# Tuning a nanobody against an ArsR family regulator

The target is an ArsR family transcriptional regulator from an unclassified Halogeometricum, possibly just one domain of it. Every structure and binding verdict here comes from computation, not from experiment.

Target sequence: MSMATDIAIATDKDHADILADVVGHPAGAPTVEELDYMCPNFDAEEIRRHLSTLQRAGIVQISELESVSSPSGSPTQFVKLTNDARERLNAEGLFPQEAWQRQYTAVEKPPRIKELEALPRPQS

Starting nanobody: QVQLVESGGGLVQPRGSLRLSCAASGFTFSDYRMSWYRQAPGKEREMVSTIFPKGGGTNYSDSVKGRFTISRDNAKNTVYLHMNSLKPEDTAVYYCNALKGFPEPWGQGTQVTVSS

Predicted complex (target, then binder):
């Protein structure tokens, strides 16, 4: 996949909303439920459809944590930028992490979302 | 060229109200989430509220939830911040911006001063 194609996919208006919250998450690795809360213009099905497109483009990766510490009882999926995507977006000045983290952390969050923020996150 | 012009600020007494406006141009306004930010002297700029496209709802910071209401009028390319129950700690320059993957240049902002 070409770099120009990756940038066009990342900057699509709907993908940009999701990526802003992936980058803005304090650990850089939100769950799908956290994304659903932060992007109320999408339901969970829409979010997963966009994530599938971003994953096929090599922009995000979806991981599961092997831990009994998951509060849901089933494997929790976490979304993060791939290392290659982080490098490419940085080269273009897109999705600056510090600015987006300040926006994300400022949003008022209900107890359930605060609980999810306390989960351990995949490394790398 | 993207332009964002804030207005409606002023001097107001505590527990008073103000409505801020932000006129936007140079992009497809209705496609993007819009946010209000504020910056008090000596502090970093902070997010106040966000309104999403497609009737997708709103988010607020803890400090303003229940007192401020964000709204938008896509026909006028304008986002509003209705501020009620104002407190001295709301004193700041208020800015609007769009979320497009890249922070847009900031406008001049509009000063809100809450004093007794």
């Amino acid at each position: 996949m070409s770099m120009a194609t990756d940038i066009a996919i990342a900057t699509d208006k709907d993908h940009a909303d999701i990526l802003a919250d992936v980058v803005g998450h304090p650990a850089g690795a939100p769950t799908v439920e956290e994304l659903d809360y932060m992007c109320p213009n999408f339901d969970a099905e829409e979010i997963r459809r966009h994530l599938s497109t971003l994953q096929r483009a090599g922009i995000v990766q979806i991981s599961e944590l092997e831990s009994v510490s998951s509060p849901s009882g089933s494997p929790t999926q976490f979304v993060k930028l791939t290392n290659d995507a982080r490098e490419r977006l940085n080269a273009e000045g897109l999705f600056p992490q510090e600015a987006w983290q300040r926006q994300y952390t400022a949003v008022e969050k209900p107890p359930r979302i605060k609980e999810l923020e306390a989960l351990p996150r995949p490394q790398s | 060229q993207v332009q964002l012009v804030e207005s409606g600020g002023g001097l107001v007494q505590p527990r008073g109200s103000l409505r801020l406006s932000c006129a936007a141009s140079g992009f497809t306004f209705s496609d993007y989430r819009m946010s209000w930010y504020r910056q008090a002297p000596g502090k970093e700029r902070e997010m106040v509220s966000t309104i999403f496209p497609k009737g997708g709802g709103t988010n607020y910071s803890d400090s303003v939830k229940g007192r401020f209401t964000i709204s938008r009028d896509n026909a006028k390319n304008t986002v509003y911040l209705h501020m009620n129950s104002l407190k001295p700690e709301d004193t700041a320059v208020y800015y609007c911006n769009a979320l497009k993957g890249f922070p847009e240049p900031w406008g001049q902002g509009t000063q809100v001063t809450v004093s007794s």

Numbering runs sequentially along each chain, without an antibody scheme. The nanobody starts with all three binding loops engaged. In CDR1, Arg33 forms salt bridges with target Asp17 and Asp21. CDR2 lies against the target's Cys39–Asn41 loop, while CDR3 meets a hydrophobic patch including target Ala20, Leu94, Pro96 and Trp100. The framework adds contacts between target Arg102 and Glu108.

Each round makes swaps in the template, the best nanobody so far.

Round 1. The swaps are D31E, K54R and G55R. Asp31 rests against target Lys13, Lys54 sits near that same positive charge, and Gly55 has no steady partner. Predicted affinity is higher, and this becomes the template. Glu31 and Arg54 remain near Lys13, but Arg54 also pairs with target Asp14. Arg55 pairs with target Glu46 and hydrogen-bonds to the backbone of target Asn41. The new salt bridges plausibly outweigh a lost contact between binder Pro103 and target Pro96.

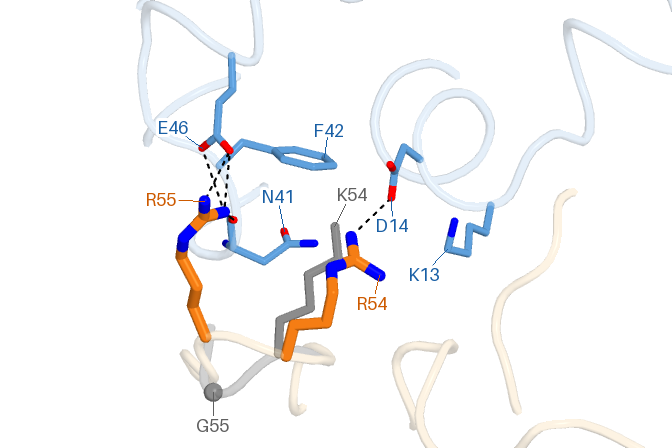
K54R and G55R near target Lys13, Asp14 and Glu46, with old side chains gray, new ones orange and target residues blue. Dashes in these pictures mark polar contacts in a single prediction; a bond that most other predictions lack is treated as absent in the text.

Round 2. Y32W and F52M replace the rings lying on target Lys13 and the Cys39–Asn41 loop. The result is a far poorer predicted binder. It docks differently, with Trp32 on target Gln103 and Ala106, and Met52 on target Ala16 and Trp100. One or both original rings may help set the orientation.

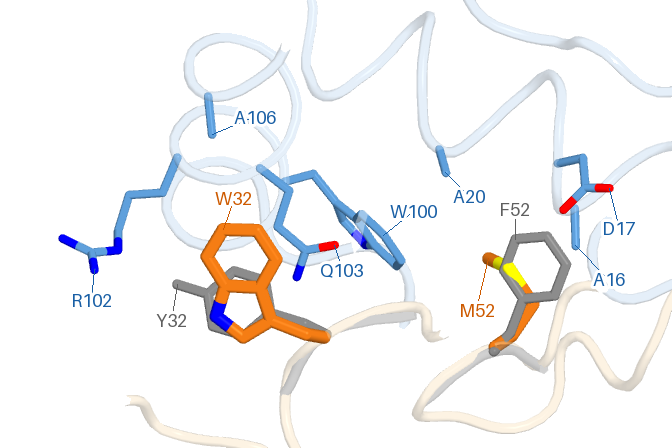
F52M and Y32W near target Ala16, Trp100 and Gln103, with the old binder laid onto the new pose.

Round 3. E31D, R54Q and L99F alter the partners of target Lys13, Asp14 and the Ala20/Trp100 patch, respectively. Predicted affinity is lower. Asp31 keeps its contact, but Gln54 loses the salt bridge, Phe99 retains only Trp100, and binder Lys65 stops packing against target Glu108. A rigid ring may fit the patch less well than leucine, though the swaps cannot be separated.

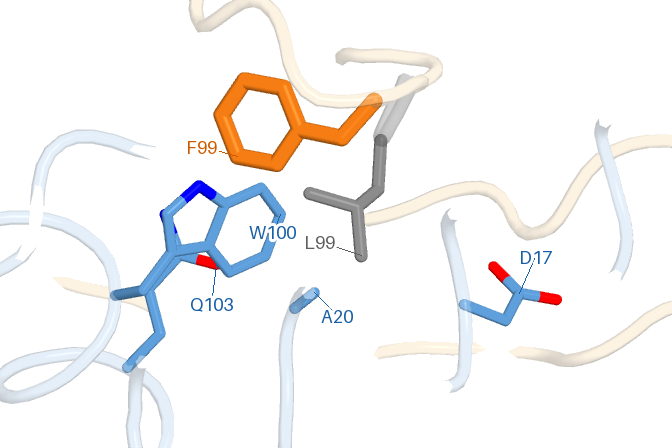
L99F beside target Ala20 and Trp100.

Round 4. R54K changes the partner of target Asp14, and F102S removes a ring resting on target Leu94. Predicted affinity is about the same, so the template stays. Lys54 keeps the salt bridge, while Ser102 only grazes target Gly93, Leu94 and Trp100. The ring seems to add little in this pose.

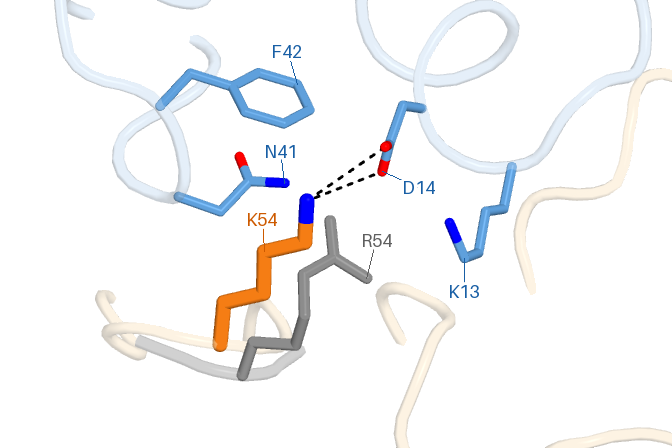
R54K beside target Lys13 and Asp14.

Round 5. R33T replaces the arginine paired with target Asp17 and Asp21, and F52Y adds a hydroxyl to the ring on the target's Cys39–Asn41 loop. This is a better predicted binder, and both swaps carry forward. Thr33 hydrogen-bonds to Asp17. Tyr52 keeps the loop contacts, reaches Asp17 too, and hydrogen-bonds to the backbone of target Met38. Together, these gains apparently more than repay the lost salt bridges.

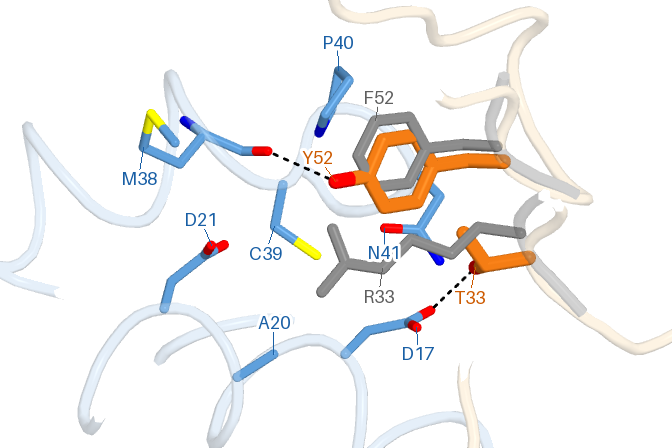
F52Y and R33T with target Asp17, Asp21 and Met38–Asn41.

Round 6. Y32H, R54S and L99T change the residues touching target Lys13, Asp14 and Trp100. Predicted affinity is much lower. No reliable pose emerges, so there are no new contacts to read. Smaller polar side chains may give up too much packing and charge pairing at once.

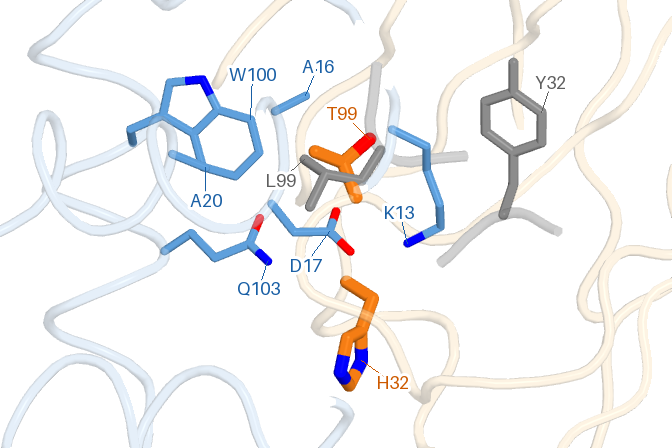
L99T and Y32H near target Lys13, Ala20 and Trp100.

Round 7. Next come E31P, R54K and G101N. Glu31 touches target Lys13, Arg54 pairs with target Asp14, and Gly101's backbone hydrogen-bonds to target Phe95 and Trp100. The variant is a far poorer predicted binder, and its placement is uncertain. Lys54 was tolerated in round 4, so suspicion falls on the other swaps, either of which could restrict a loop's shape.

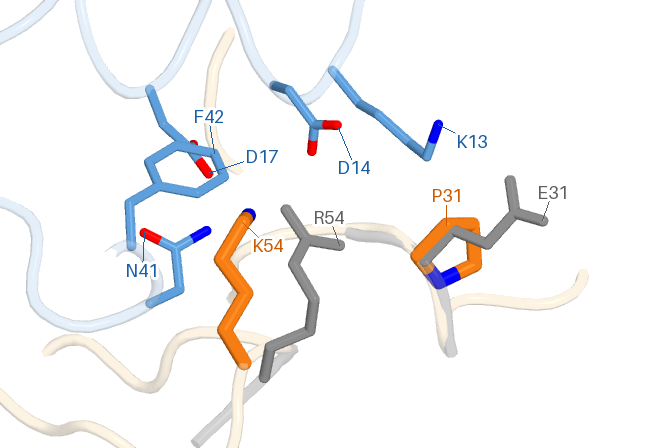
R54K and E31P laid onto the earlier pose, near target Lys13 and Asp14.

Round 8. Y52K replaces the ring on target Asp17 and Met38–Asn41, while R55G removes the side chain touching target Asn41, Phe42 and Glu46. Predicted affinity drops sharply, leaving no convincing pose. Losing both a flat packing surface and a salt bridge probably loosens CDR2's hold.

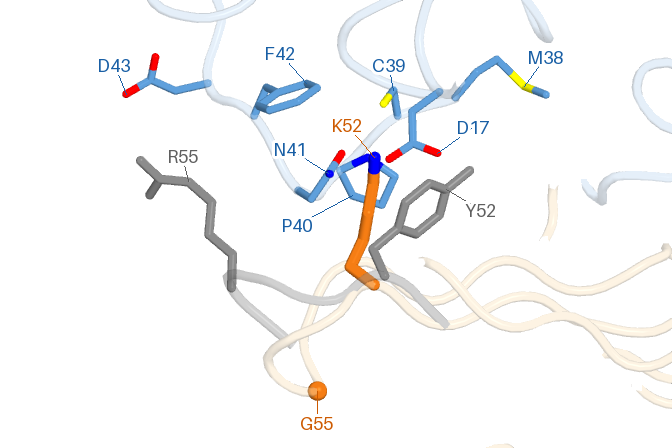
Y52K and R55G laid onto the earlier pose, along target Met38–Asp43.

Round 9. G101P and F102N alter CDR3, where Gly101 bonds to target Phe95 and Trp100, and Phe102 now rests on target Pro96. A much poorer predicted binder results, with no clear docking position. Proline lacks a backbone NH and stiffens the loop, which could disrupt the bonding, while asparagine offers little hydrophobic surface.

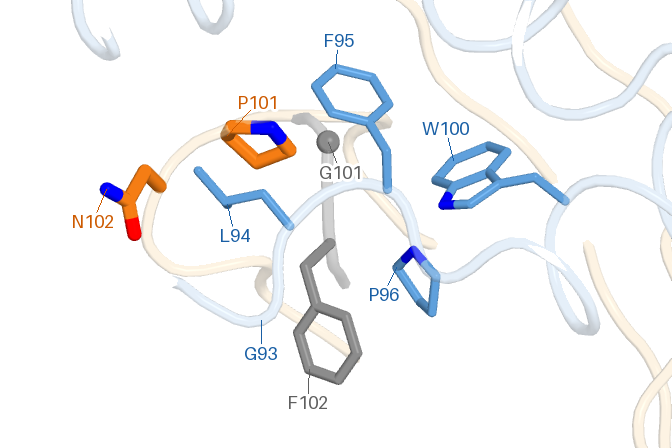
G101P and F102N laid onto the earlier pose, by target Phe95, Pro96 and Trp100.

Round 10. E31D shortens the side chain on target Lys13, and R55L replaces the partner of target Asn41, Phe42 and Glu46. Predicted affinity is far lower, and the pose is unresolved. Asp31 has reached Lys13 before, so leucine's inability to pair with Glu46 is the likelier cause.

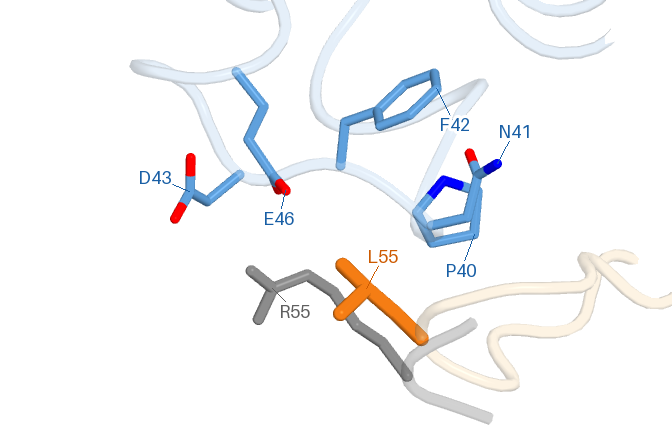
R55L laid onto the earlier pose, near target Asn41, Phe42 and Glu46.

Round 11. R54Y and L99G replace the residues contacting target Asp14 and Trp100. This is a far poorer predicted binder that cannot be placed reliably. Glycine may leave a gap against the tryptophan, and tyrosine cannot keep the salt bridge.

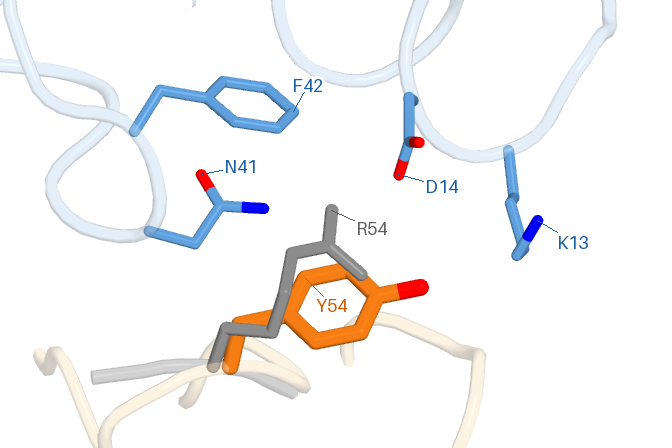
R54Y laid onto the earlier pose, beside target Lys13 and Asp14.

Round 12. R54Q and L99V revisit those positions, joined by N59T, where asparagine touches target Val107 and bonds to the backbone of target Met38. Predicted affinity is much lower, with no dependable pose. Threonine and valine both branch close to the backbone and may fall short of the old partners.

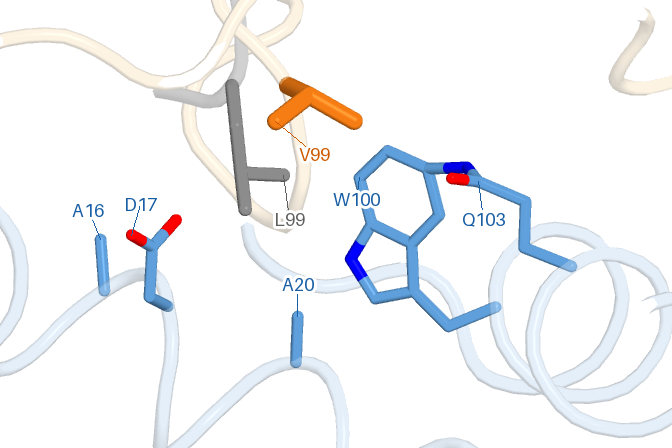
L99V near target Ala20, Trp100 and Gln103.

Round 13. R54D reverses the charge facing target Asp14, and G101L adds a side chain where the backbone bonds to target Phe95 and Trp100. Predicted affinity is higher, making this the new template. Asp54 has no steady partner and Leu101 merely brushes Trp100, but the pose shifts. Binder Glu31 gains a backbone hydrogen bond to target Lys13, Pro53 settles on target Asn41, and Asn59 bonds to target Tyr37. Meanwhile, binder Thr33 and Tyr52 release target Asp17, and Met47 leaves target Gln103. The benefit seems to come from repositioning the nanobody, since the new side chains touch so little.

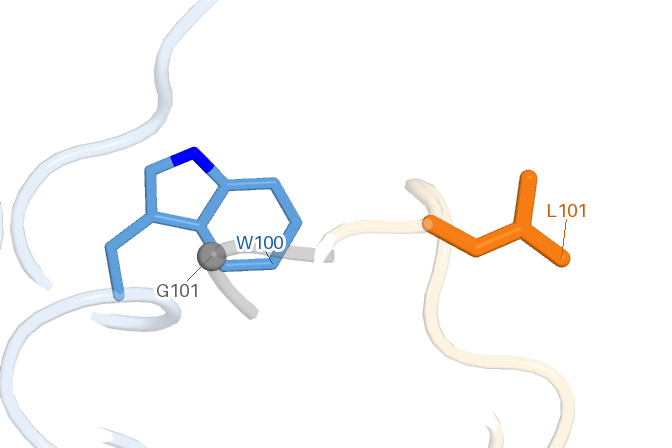
G101L by target Trp100, with the old binder laid onto the new pose.

Round 14. The swaps are Y32Q, Y52V and G56W. Tyr32 lies on target Lys13, Tyr52 on target Pro40, and Gly56 skims target Pro40 and Asn41. The design is a much poorer predicted binder, without a trustworthy pose. Removing the rings probably costs packing, and tryptophan may crowd the target loop.

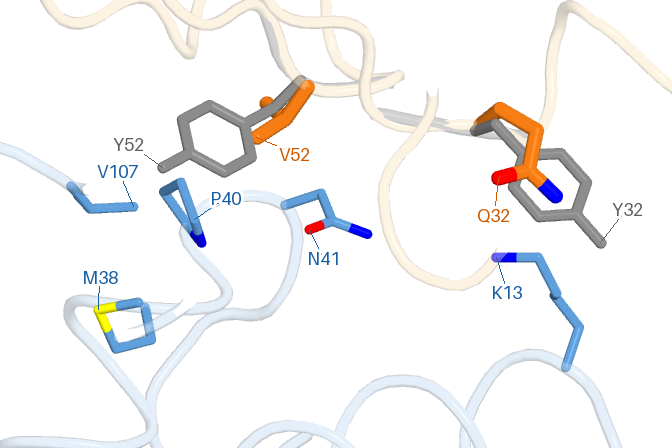
Y52V and Y32Q laid onto the earlier pose, near target Lys13 and Pro40.

Round 15. R55N and N97S change two light contacts: Arg55 now only grazes target Pro40 and Glu46, and Asn97 brushes target Gln103. Predicted affinity is lower. The nanobody adopts another pose, with Ser97 on target Lys13 and Asn55 lacking a steady partner. The slight original contacts do not readily explain this.

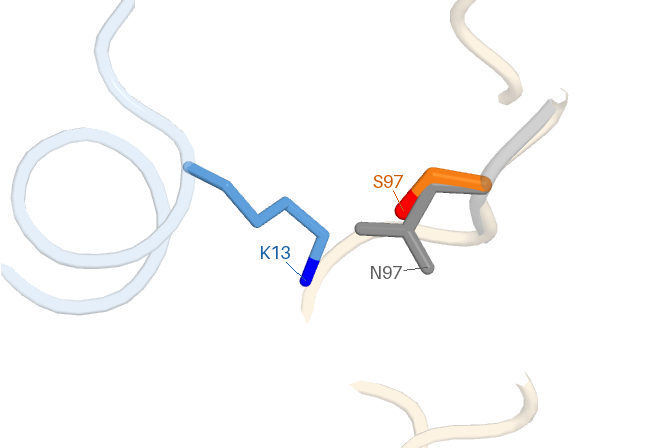
N97S by target Lys13, with the old binder laid onto the new pose.

Round 16. Y52K replaces the ring on target Pro40, and N59F replaces an amide bonded to target Tyr37 and the backbone of target Glu108. Out comes a far poorer predicted binder with no settled pose. Phenylalanine's side chain cannot make those hydrogen bonds, and lysine is probably a weaker match for proline's nonpolar ring.

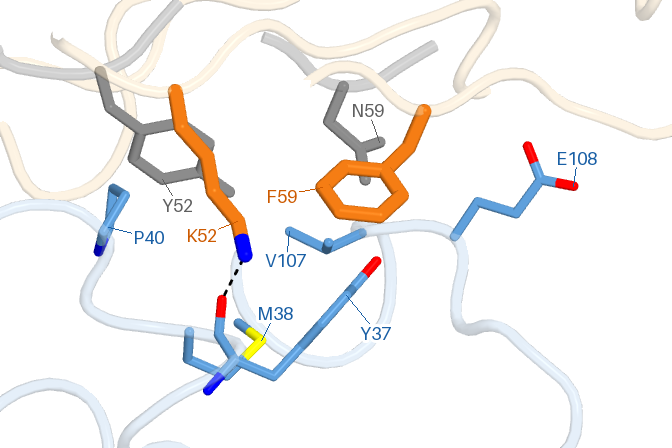
Y52K and N59F near target Tyr37, Pro40 and Glu108.

Round 17. L99Y and K100P change neighbors in CDR3. Leu99 now rests on target Gln103, while Lys100 pairs with target Asp21, lies against target Ala20, and hydrogen-bonds with target Asp17 and Gln103. Predicted affinity is far lower, and docking is uncertain. Proline would dismantle much of that network, and tyrosine may be too bulky next door.

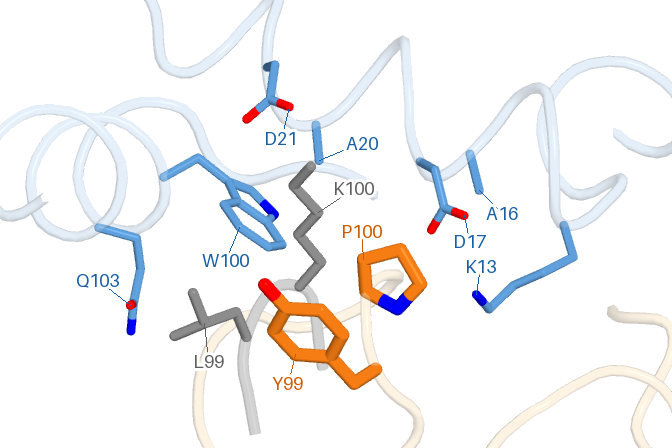
K100P and L99Y among target Asp17, Ala20, Asp21 and Gln103.

Round 18. L101G restores glycine where leucine brushes target Trp100, and P103D replaces a proline with no steady partner. This is a much poorer predicted binder, lacking a reliable pose. Direct contacts explain little, but a looser CDR3 or the added negative charge could be responsible.

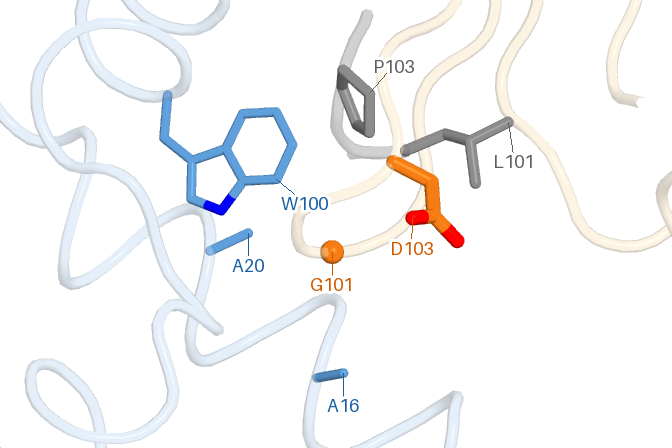
L101G and P103D laid onto the earlier pose, near target Ala16, Ala20 and Trp100.

The best design is the round 13 template, a far better predicted binder than the start, with a confidently modelled interface. It carries D31E, R33T, F52Y, K54D, G55R and G101L.

Final sequence: QVQLVESGGGLVQPRGSLRLSCAASGFTFSEYTMSWYRQAPGKEREMVSTIYPDRGGTNYSDSVKGRFTISRDNAKNTVYLHMNSLKPEDTAVYYCNALKLFPEPWGQGTQVTVSS

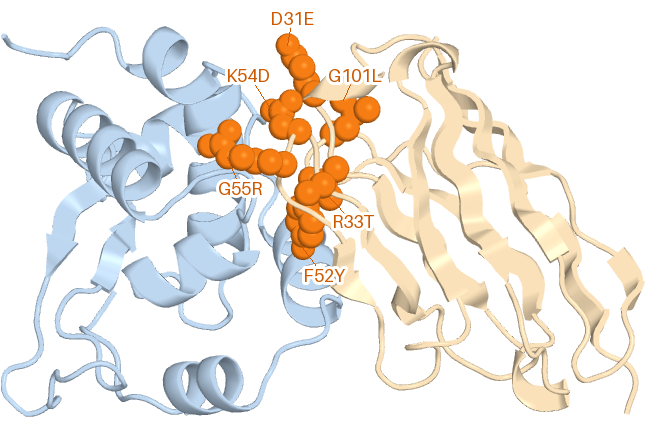
The final complex, with the target pale blue, the binder pale orange and side chains that differ from the start as orange spheres.

What does this target want? Swaps always came in groups, so single-position lessons are inferences. The predictions favor aromatic rings at binder positions 32 and 52, here tyrosines on target Lys13 and Pro40, and a hydrogen-bonding Asn59 for target Tyr37 and Glu108. In CDR3, they favor a medium-sized hydrophobic Leu99 against target Gln103 and a positive Lys100 by target Asp17 and Asp21. Binder Phe102 covers target Pro96, Ala99 and Trp100, Glu104 pairs with target Arg102, and framework Met47 rests on target Ala106 and Val107.

The predictions also favor keeping binder Arg55, Leu101 and Pro103 despite their sparse contacts, whereas the salt bridge from position 54 is dispensable once the pose shifts. They disfavor combinations that remove the ring at 52, replace Tyr32, Asn59 or Leu99, or put proline at 31, 100 or 101.